Client: The target is the antitoxin component of a toxin-antitoxin system from Lactobacillales: MVNFKEELMELLVDLLGILSEHKQRHNVNYFIETLKNMIAIIQNIENLEIPNECIEQLRKMYKSMFFPRDGLSDFYILDSDATYMTKCNTQFSSLLNRIDALLEE

The starting nanobody is: EVQLVESGGGLVQPGGSLRLSCAASGVTFSNSIMGWFRQAPGKGREFVATHHLLRGGSRTNYADSVKGRFTISRDNAGNSVYLQMNSLRAEDTAVYYCLFVRRASPGSYDWYEYWGQGTQVTVSS

In silico complex, binder last:
Amino acid sequence: MVNFKEELMELLVDLLGILSEHKQRHNVNYFIETLKNMIAIIQNIENLEIPNECIEQLRKMYKSMFFPRDGLSDFYILDSDATYMTKCNTQFSSLLNRIDALLEE
Amino acid sequence: EVQLVESGGGLVQPGGSLRLSCAASGVTFSNSIMGWFRQAPGKGREFVATHHLLRGGSRTNYADSVKGRFTISRDNAGNSVYLQMNSLRAEDTAVYYCLFVRRASPGSYDWYEYWGQGTQVTVSS
């Protein structure tokens, strides 16, 4: 079974991948850099569990991407194929929800 | 419930113009997307253009195949979107569907997508 640290890492890497693939929006670089920094923090944790203070830092970093104009909540993936577009946005929403849930503990 | 009503389709010769309209019933939503997809016979729906109404501005996106020929606009209330199609070509022949996208609720990461019934555009000599 995947532990908490591994699950969070996988979700962050997957979110980074989606944003990197769909670079059509202003501020994508901020999201990508923030996600890279979050991943680096987790990679540098020696413990099997993530310390509470690191969880708080990660939560703040995650929430910082949802600013009012052109934040991550305004990001909608456009694709030439409508079926694929819907699938990508469903996956994107699922990642956001799952990361939020893990960071809420 | 949001309902979308497209209009403005029809038959036109190559090089001609058409203007599509799509009206959403209901309240205006800030931070919402309206736009157009099209479906030719035997193909999937493909992106044409979107207008993203943001707080303090807007953003438009176009498929490469229509840039310079099609222009998307949205009324001040944000309930209606328009597609001005100029220099029409045979390959533009399709059923054009209006798209409306909004957040499911405040604080949700989920999107609600609403689709119109479509309006036929036929470009033929």
């Amino acid at each position: 079974m995947v532990n908490f640290k591994e699950e969070l890492m996988e979700l962050l890497v997957d979110l980074l991948g989606i944003l990197s693939e769909h670079k059509q929006r202003h501020n994508v670089n901020y999201f990508i850099e923030t996600l890279k920094n979050m991943i680096a923090i987790i990679q540098n944790i020696e413990n099997l569990e993530i310390p509470n203070e690191c969880i708080e830092q990660l939560r703040k970093m995650y929430k910082s991407m949802f600013f009012p104009r052109d934040g991550l909540s305004d990001f909608y993936i456009l694709d030439s194929d409508a079926t694929y577009m819907t699938k990508c946005n469903t996956q994107f929403s699922s990642l956001l929800n799952r990361i939020d849930a893990l960071l809420e503990e | 419930e949001v309902q979308l009503v497209e209009s403005g389709g029809g038959l036109v010769q190559p090089g001609g113009s058409l203007r599509l309209s799509c009206a959403a019933s209901g309240v205006t939503f800030s931070n919402s997307i309206m736009g157009w997809f099209r479906q030719a016979p035997g193909k999937g729906r493909e992106f044409v253009a979107t207008h993203h109404l943001l707080r303090g501005g807007s953003r438009t996106n176009y498929a490469d195949s229509v840039k310079g020929r099609f222009t998307i606009s949205r009324d001040n209330a944000g309930n209606s979107v328009y597609l001005q199609m100029n220099s029409l070509r045979a390959e533009d022949t399709a059923v054009y569907y209006c798209l409306f996208v909004r957040r499911a609720s405040p604080g949700s990461y989920d999107w609600y997508e609403y689709w119109g019934q479509g309006t036929q555009v036929t470009v033929s000599s």

Consultant: All structures and outcomes here are computed, and none has been confirmed by experiment.

Client: Numbering each chain sequentially, what about serine in place of the binder's Arg55, a CDR2 residue that grazes target Arg69?

Consultant: The prediction is essentially unchanged, so the baseline stays. Serine brushes target Pro68 and Arg69, and the arginine seems to contribute little in this pose.

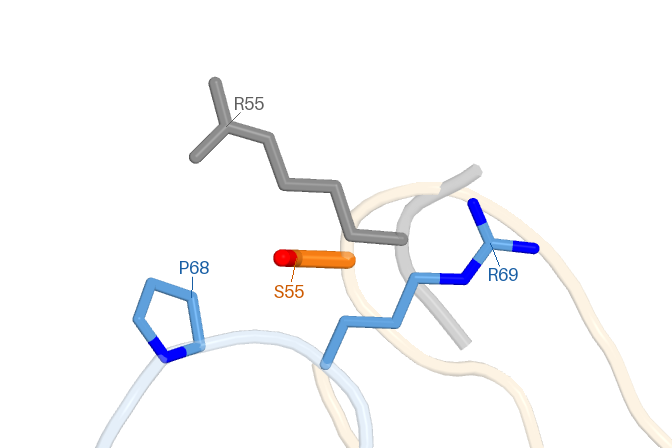
Serine in place of Arg55 near target Pro68 and Arg69, with the old side chain gray, the new one orange and target residues blue. Only one of the repeated predictions is pictured each time, with dashes for its possible hydrogen bonds; the text counts only contacts that most of the models share.

Client: In CDR3, Glu113 hydrogen-bonds to target Tyr76 and Thr86 and rests against the latter. What does methionine do there?

Consultant: It brings a large predicted loss, with no reliable placement of the binder. Methionine cannot reproduce the carboxylate's bonds to those two hydroxyl-bearing residues, which probably help anchor the loop.

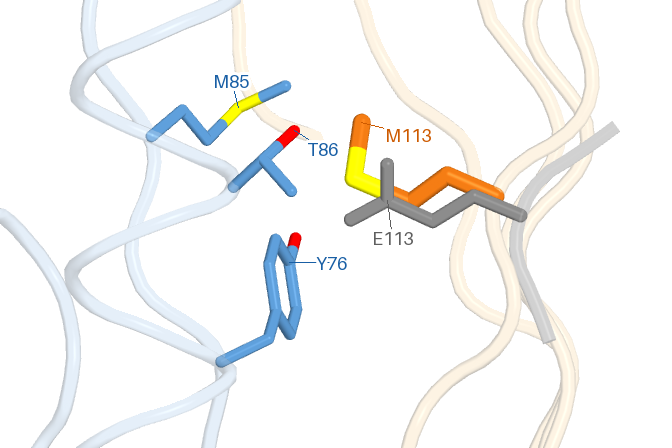
Methionine in place of Glu113, with target Tyr76, Met85 and Thr86.

Client: And asparagine in place of His52, which lies against target Asp74 from CDR2?

Consultant: The calculation is indifferent, and the baseline stands. Asparagine makes no lasting contact and two hydrogen bonds disappear elsewhere, but binder Arg55 settles against Asp74, perhaps compensating.

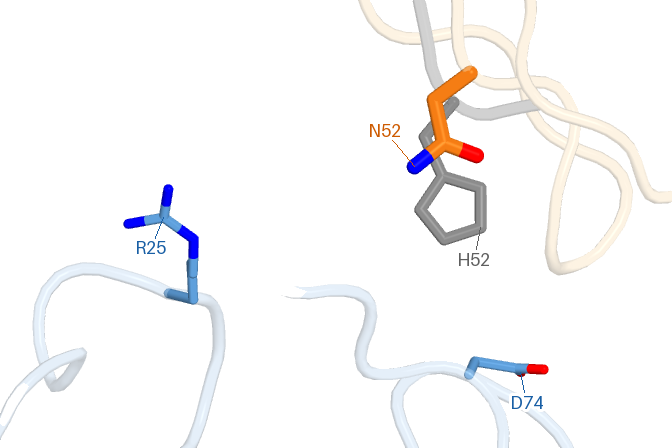
Asparagine in place of His52, with target Arg25 and Asp74.

Client: Gly57 in CDR2 has no consistent contact with the target. How does alanine fare?

Consultant: It is favored by the calculation and becomes the baseline. Alanine only skims target Arg69, while binder Arg55 gains contact with target Pro68 and binder His52 leaves Asp74. Alanine restricts the backbone more than glycine, so it may steady the loop in a useful shape.

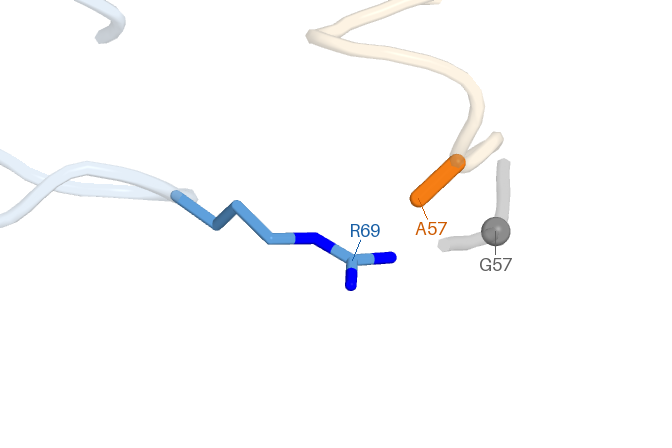
Alanine in place of Gly57, beside target Arg69.

Client: Tyr109 in CDR3 nestles against target Phe66, Ser73, Ser93, Leu96, Asn97 and Asp100, and its backbone bonds to Ser93. What about tryptophan?

Consultant: That mutation is predicted to impair binding. The backbone bond and most contacts survive, but close packing against Ser93 does not. The larger ring may fit this partly hydrophobic site less well.

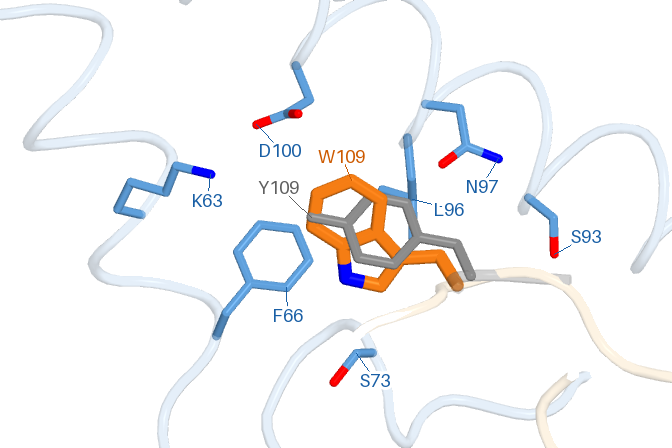
Tryptophan in place of Tyr109, with target residues including Phe66, Ser93, Leu96 and Asp100.

Client: Next door, Asp110 hydrogen-bonds to target Asn97. What happens with proline?

Consultant: The calculation strongly disfavors it and finds no convincing arrangement of the complex. Proline removes the bonding group and constrains the backbone beside binder Tyr109, either of which could matter.

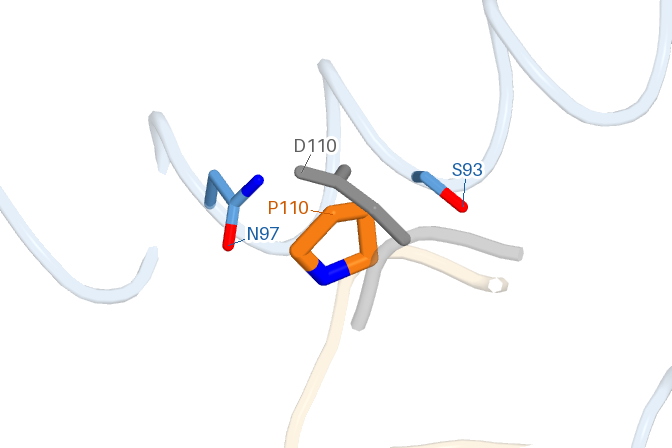
Proline in place of Asp110, with target Ser93 and Asn97.

Client: And glycine in place of Asp110, the same partner of target Asn97?

Consultant: This is a predicted loss, though smaller than with proline. Glycine only brushes target Ser93, and the salt bridge from binder Arg59 to target Asp70 also goes. Since both rigid and flexible replacements suffer, the missing carboxylate is a likely common cause.

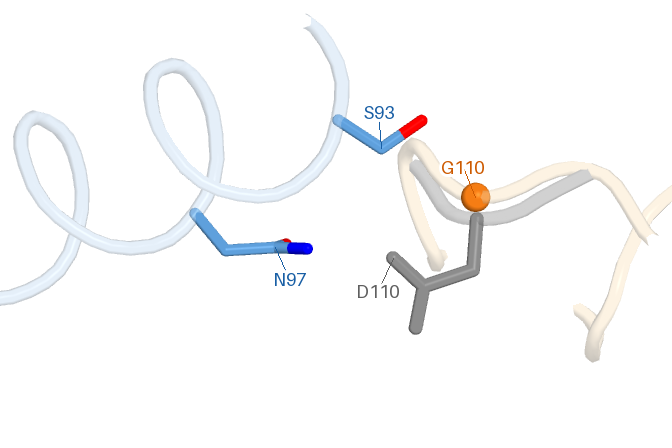
Glycine in place of Asp110, with target Ser93 and Asn97.

Client: What about glutamate in place of Asp110, facing that same Asn97?

Consultant: Glutamate is predicted to improve binding and joins Ala57 in the baseline. It touches target Ser93 and Asn97 only lightly, so the contacts don't explain the gain. Keeping the charge while adding reach may suit this spot.

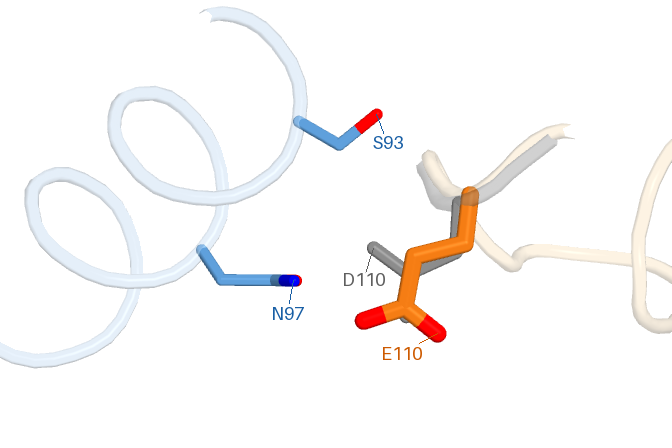
Glutamate in place of Asp110, with target Ser93 and Asn97.

Client: Binder Arg55 now lies against target Pro68 and Asp74, salt-bridges to Asp74, and hydrogen-bonds to Ser73 and the Pro68 backbone. How does tyrosine compare?

Consultant: It is disfavored by the calculation. Tyrosine touches and hydrogen-bonds to Asp74, but gives up the charge pairing and the other bonds. Arginine apparently matters more in this baseline than when serine replaced it at no predicted cost.

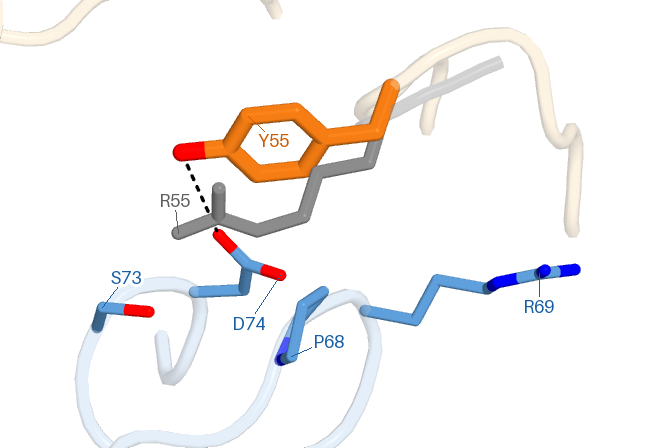
Tyrosine in place of Arg55, with target Pro68, Arg69, Ser73 and Asp74.

Client: Leu54 in CDR2 also leans on target Asp74. What does arginine do there?

Consultant: The result is a predicted loss. The new arginine forms a salt bridge with target Asp70, while binder Arg55 loses its own with Asp74. Adjacent positive charges may interfere with each other, so the loop merely trades one pairing for another.

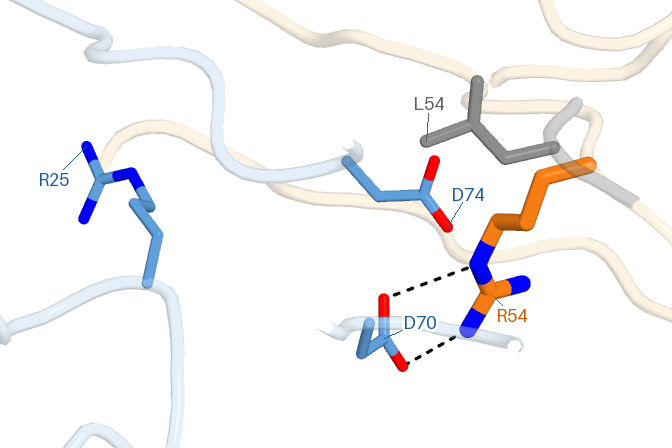
Arginine in place of Leu54, with target Arg25, Asp70 and Asp74.

Client: How about asparagine in place of Tyr112, a CDR3 residue with no persistent target contact?

Consultant: A predicted gain makes this design the baseline, alongside Ala57 and Glu110. Asparagine doesn't engage the target either, and binder Tyr109 loses contact with target Ser73. The contacts offer no explanation, though an effect on loop shape is possible.

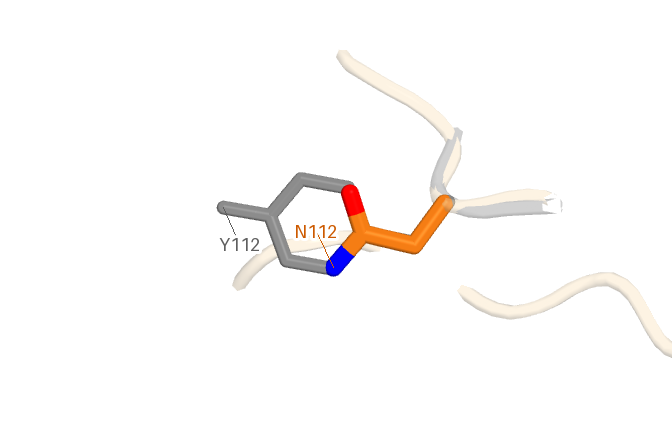
Asparagine in place of Tyr112, with no target residue near enough to be drawn.

Client: In this baseline, Arg55 contacts target Pro68, Arg69 and Asp74, keeping the salt bridge. What about aspartate?

Consultant: The calculation disfavors it. Aspartate still touches Arg69 but puts a negative charge near Asp74, so repulsion probably replaces attraction. Contacts shift elsewhere too, including loss of the backbone bond between binder Arg45 and target Ala82.

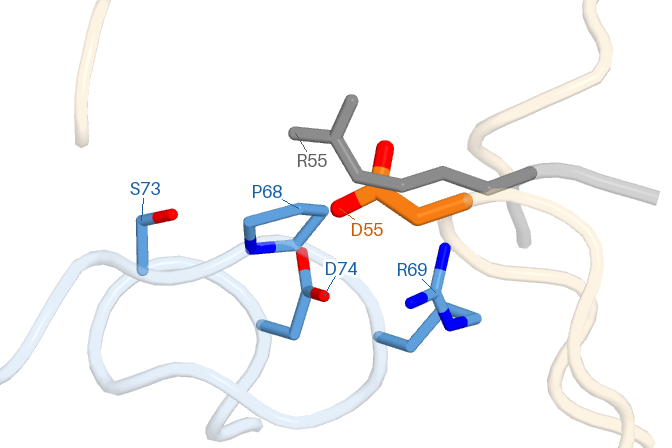
Aspartate in place of Arg55, with target Pro68, Arg69, Ser73 and Asp74.

Client: Leu99 in CDR3 makes only glancing contact with target Met85. And aspartate there?

Consultant: It is predicted to impair binding severely, leaving no dependable binding pose. So light a contact hardly accounts for that. Leucine may support the base of CDR3, where a charge in nonpolar surroundings would be costly.

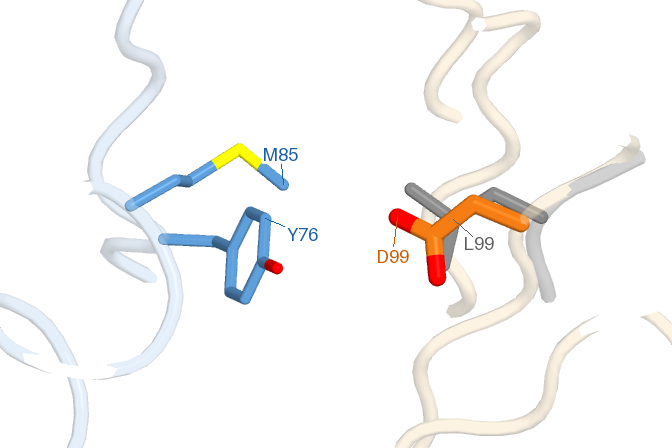
Aspartate in place of Leu99, laid onto the earlier design's pose, with target Tyr76 and Met85.

Client: Arg103 in CDR3 hydrogen-bonds to the backbone of target Ser73. What happens with tyrosine?

Consultant: The predicted loss is large, and the binder's position becomes uncertain. Arginine's long, flexible side chain is well suited to reaching a backbone carbonyl, and a stiff ring probably cannot do the same here.

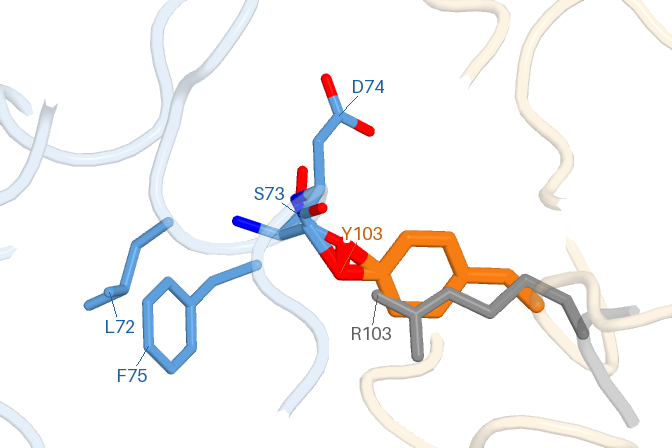
Tyrosine in place of Arg103, with target Leu72, Ser73, Asp74 and Phe75.

Client: What about tryptophan in place of Tyr109 on the present baseline? The tyrosine now contacts target Phe66, Ser93, Leu96, Asn97 and Asp100, with hydrogen bonds to Ser93 and Asp100.

Consultant: This time it is heavily disfavored by the calculation. Tryptophan keeps the backbone bond to Ser93 and reaches target Ser73, but loses the Ser93 packing and the Asp100 bond. Binder Phe47, His52 and Arg55 each shed a contact as well. Both comparisons suggest that tyrosine's size fits better, and here its hydroxyl may add to the advantage.

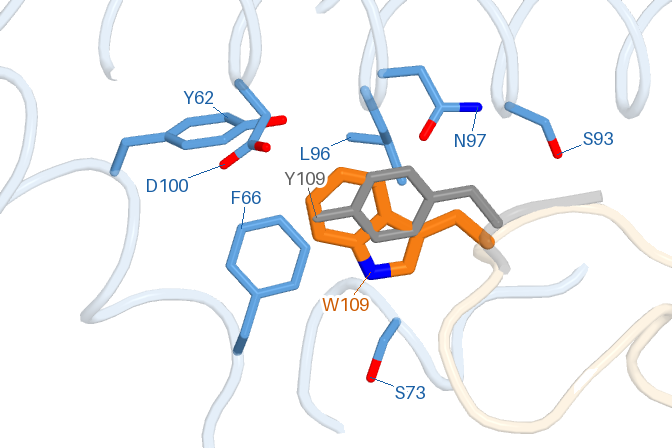
Tryptophan in place of Tyr109, with target residues including Phe66, Ser73, Ser93 and Asp100.

Client: Val101 in CDR3 sits against target Tyr76. How does isoleucine fare?

Consultant: It gives a predicted loss. Isoleucine still meets Tyr76, but binder Glu110 loses the hydrogen bond it makes to target Asn97 in this baseline. The extra carbon may nudge the loop out of position.

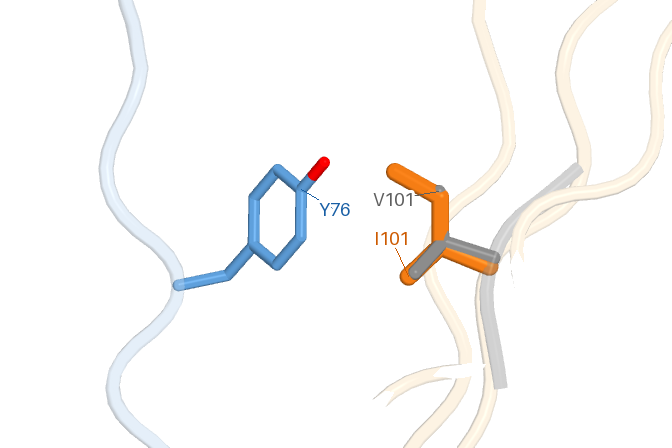
Isoleucine in place of Val101, against target Tyr76.

Client: Which design is best overall?

Consultant: The one with alanine in place of Gly57, glutamate in place of Asp110 and asparagine in place of Tyr112. The calculation favors it far above the start, although its interface is predicted with only moderate confidence.

Its sequence is: EVQLVESGGGLVQPGGSLRLSCAASGVTFSNSIMGWFRQAPGKGREFVATHHLLRGASRTNYADSVKGRFTISRDNAGNSVYLQMNSLRAEDTAVYYCLFVRRASPGSYEWNEYWGQGTQVTVSS

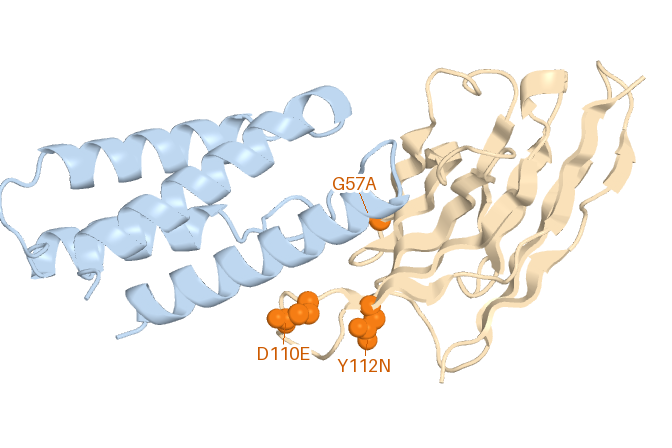
The final complex, with the target pale blue, the binder pale orange and the side chains that differ from the start as orange spheres.

Client: So what does this target want from a binder?

Consultant: The predictions favor a CDR3 with well-placed polar groups: Glu113 for target Tyr76 and Thr86, Arg103 for the target's Ser73 backbone, and an acid at 110, preferably glutamate, near target Asn97. They also favor closely fitted side chains, with Tyr109 between target Phe66, Leu96 and Asp100, and Val101 against target Tyr76.

In CDR2, once Ala57 is present, they prefer arginine at 55, paired with target Asp74. Binder Trp111 against target residues 74 to 76, and framework Phe37, Arg45, Phe47 and Trp115 around target Ser80 to Met85, complete much of the modelled interface, though their importance is untested.

Two of the predicted gains come from positions with little or no target contact, alanine at 57 and asparagine at 112, so such loop residues deserve attention. The predictions argue against extra bulk at binder positions 101 and 109, aspartate at 55 or 99, a second arginine at 54, and removing the hydrogen-bonding side chains at 103, 110 and 113.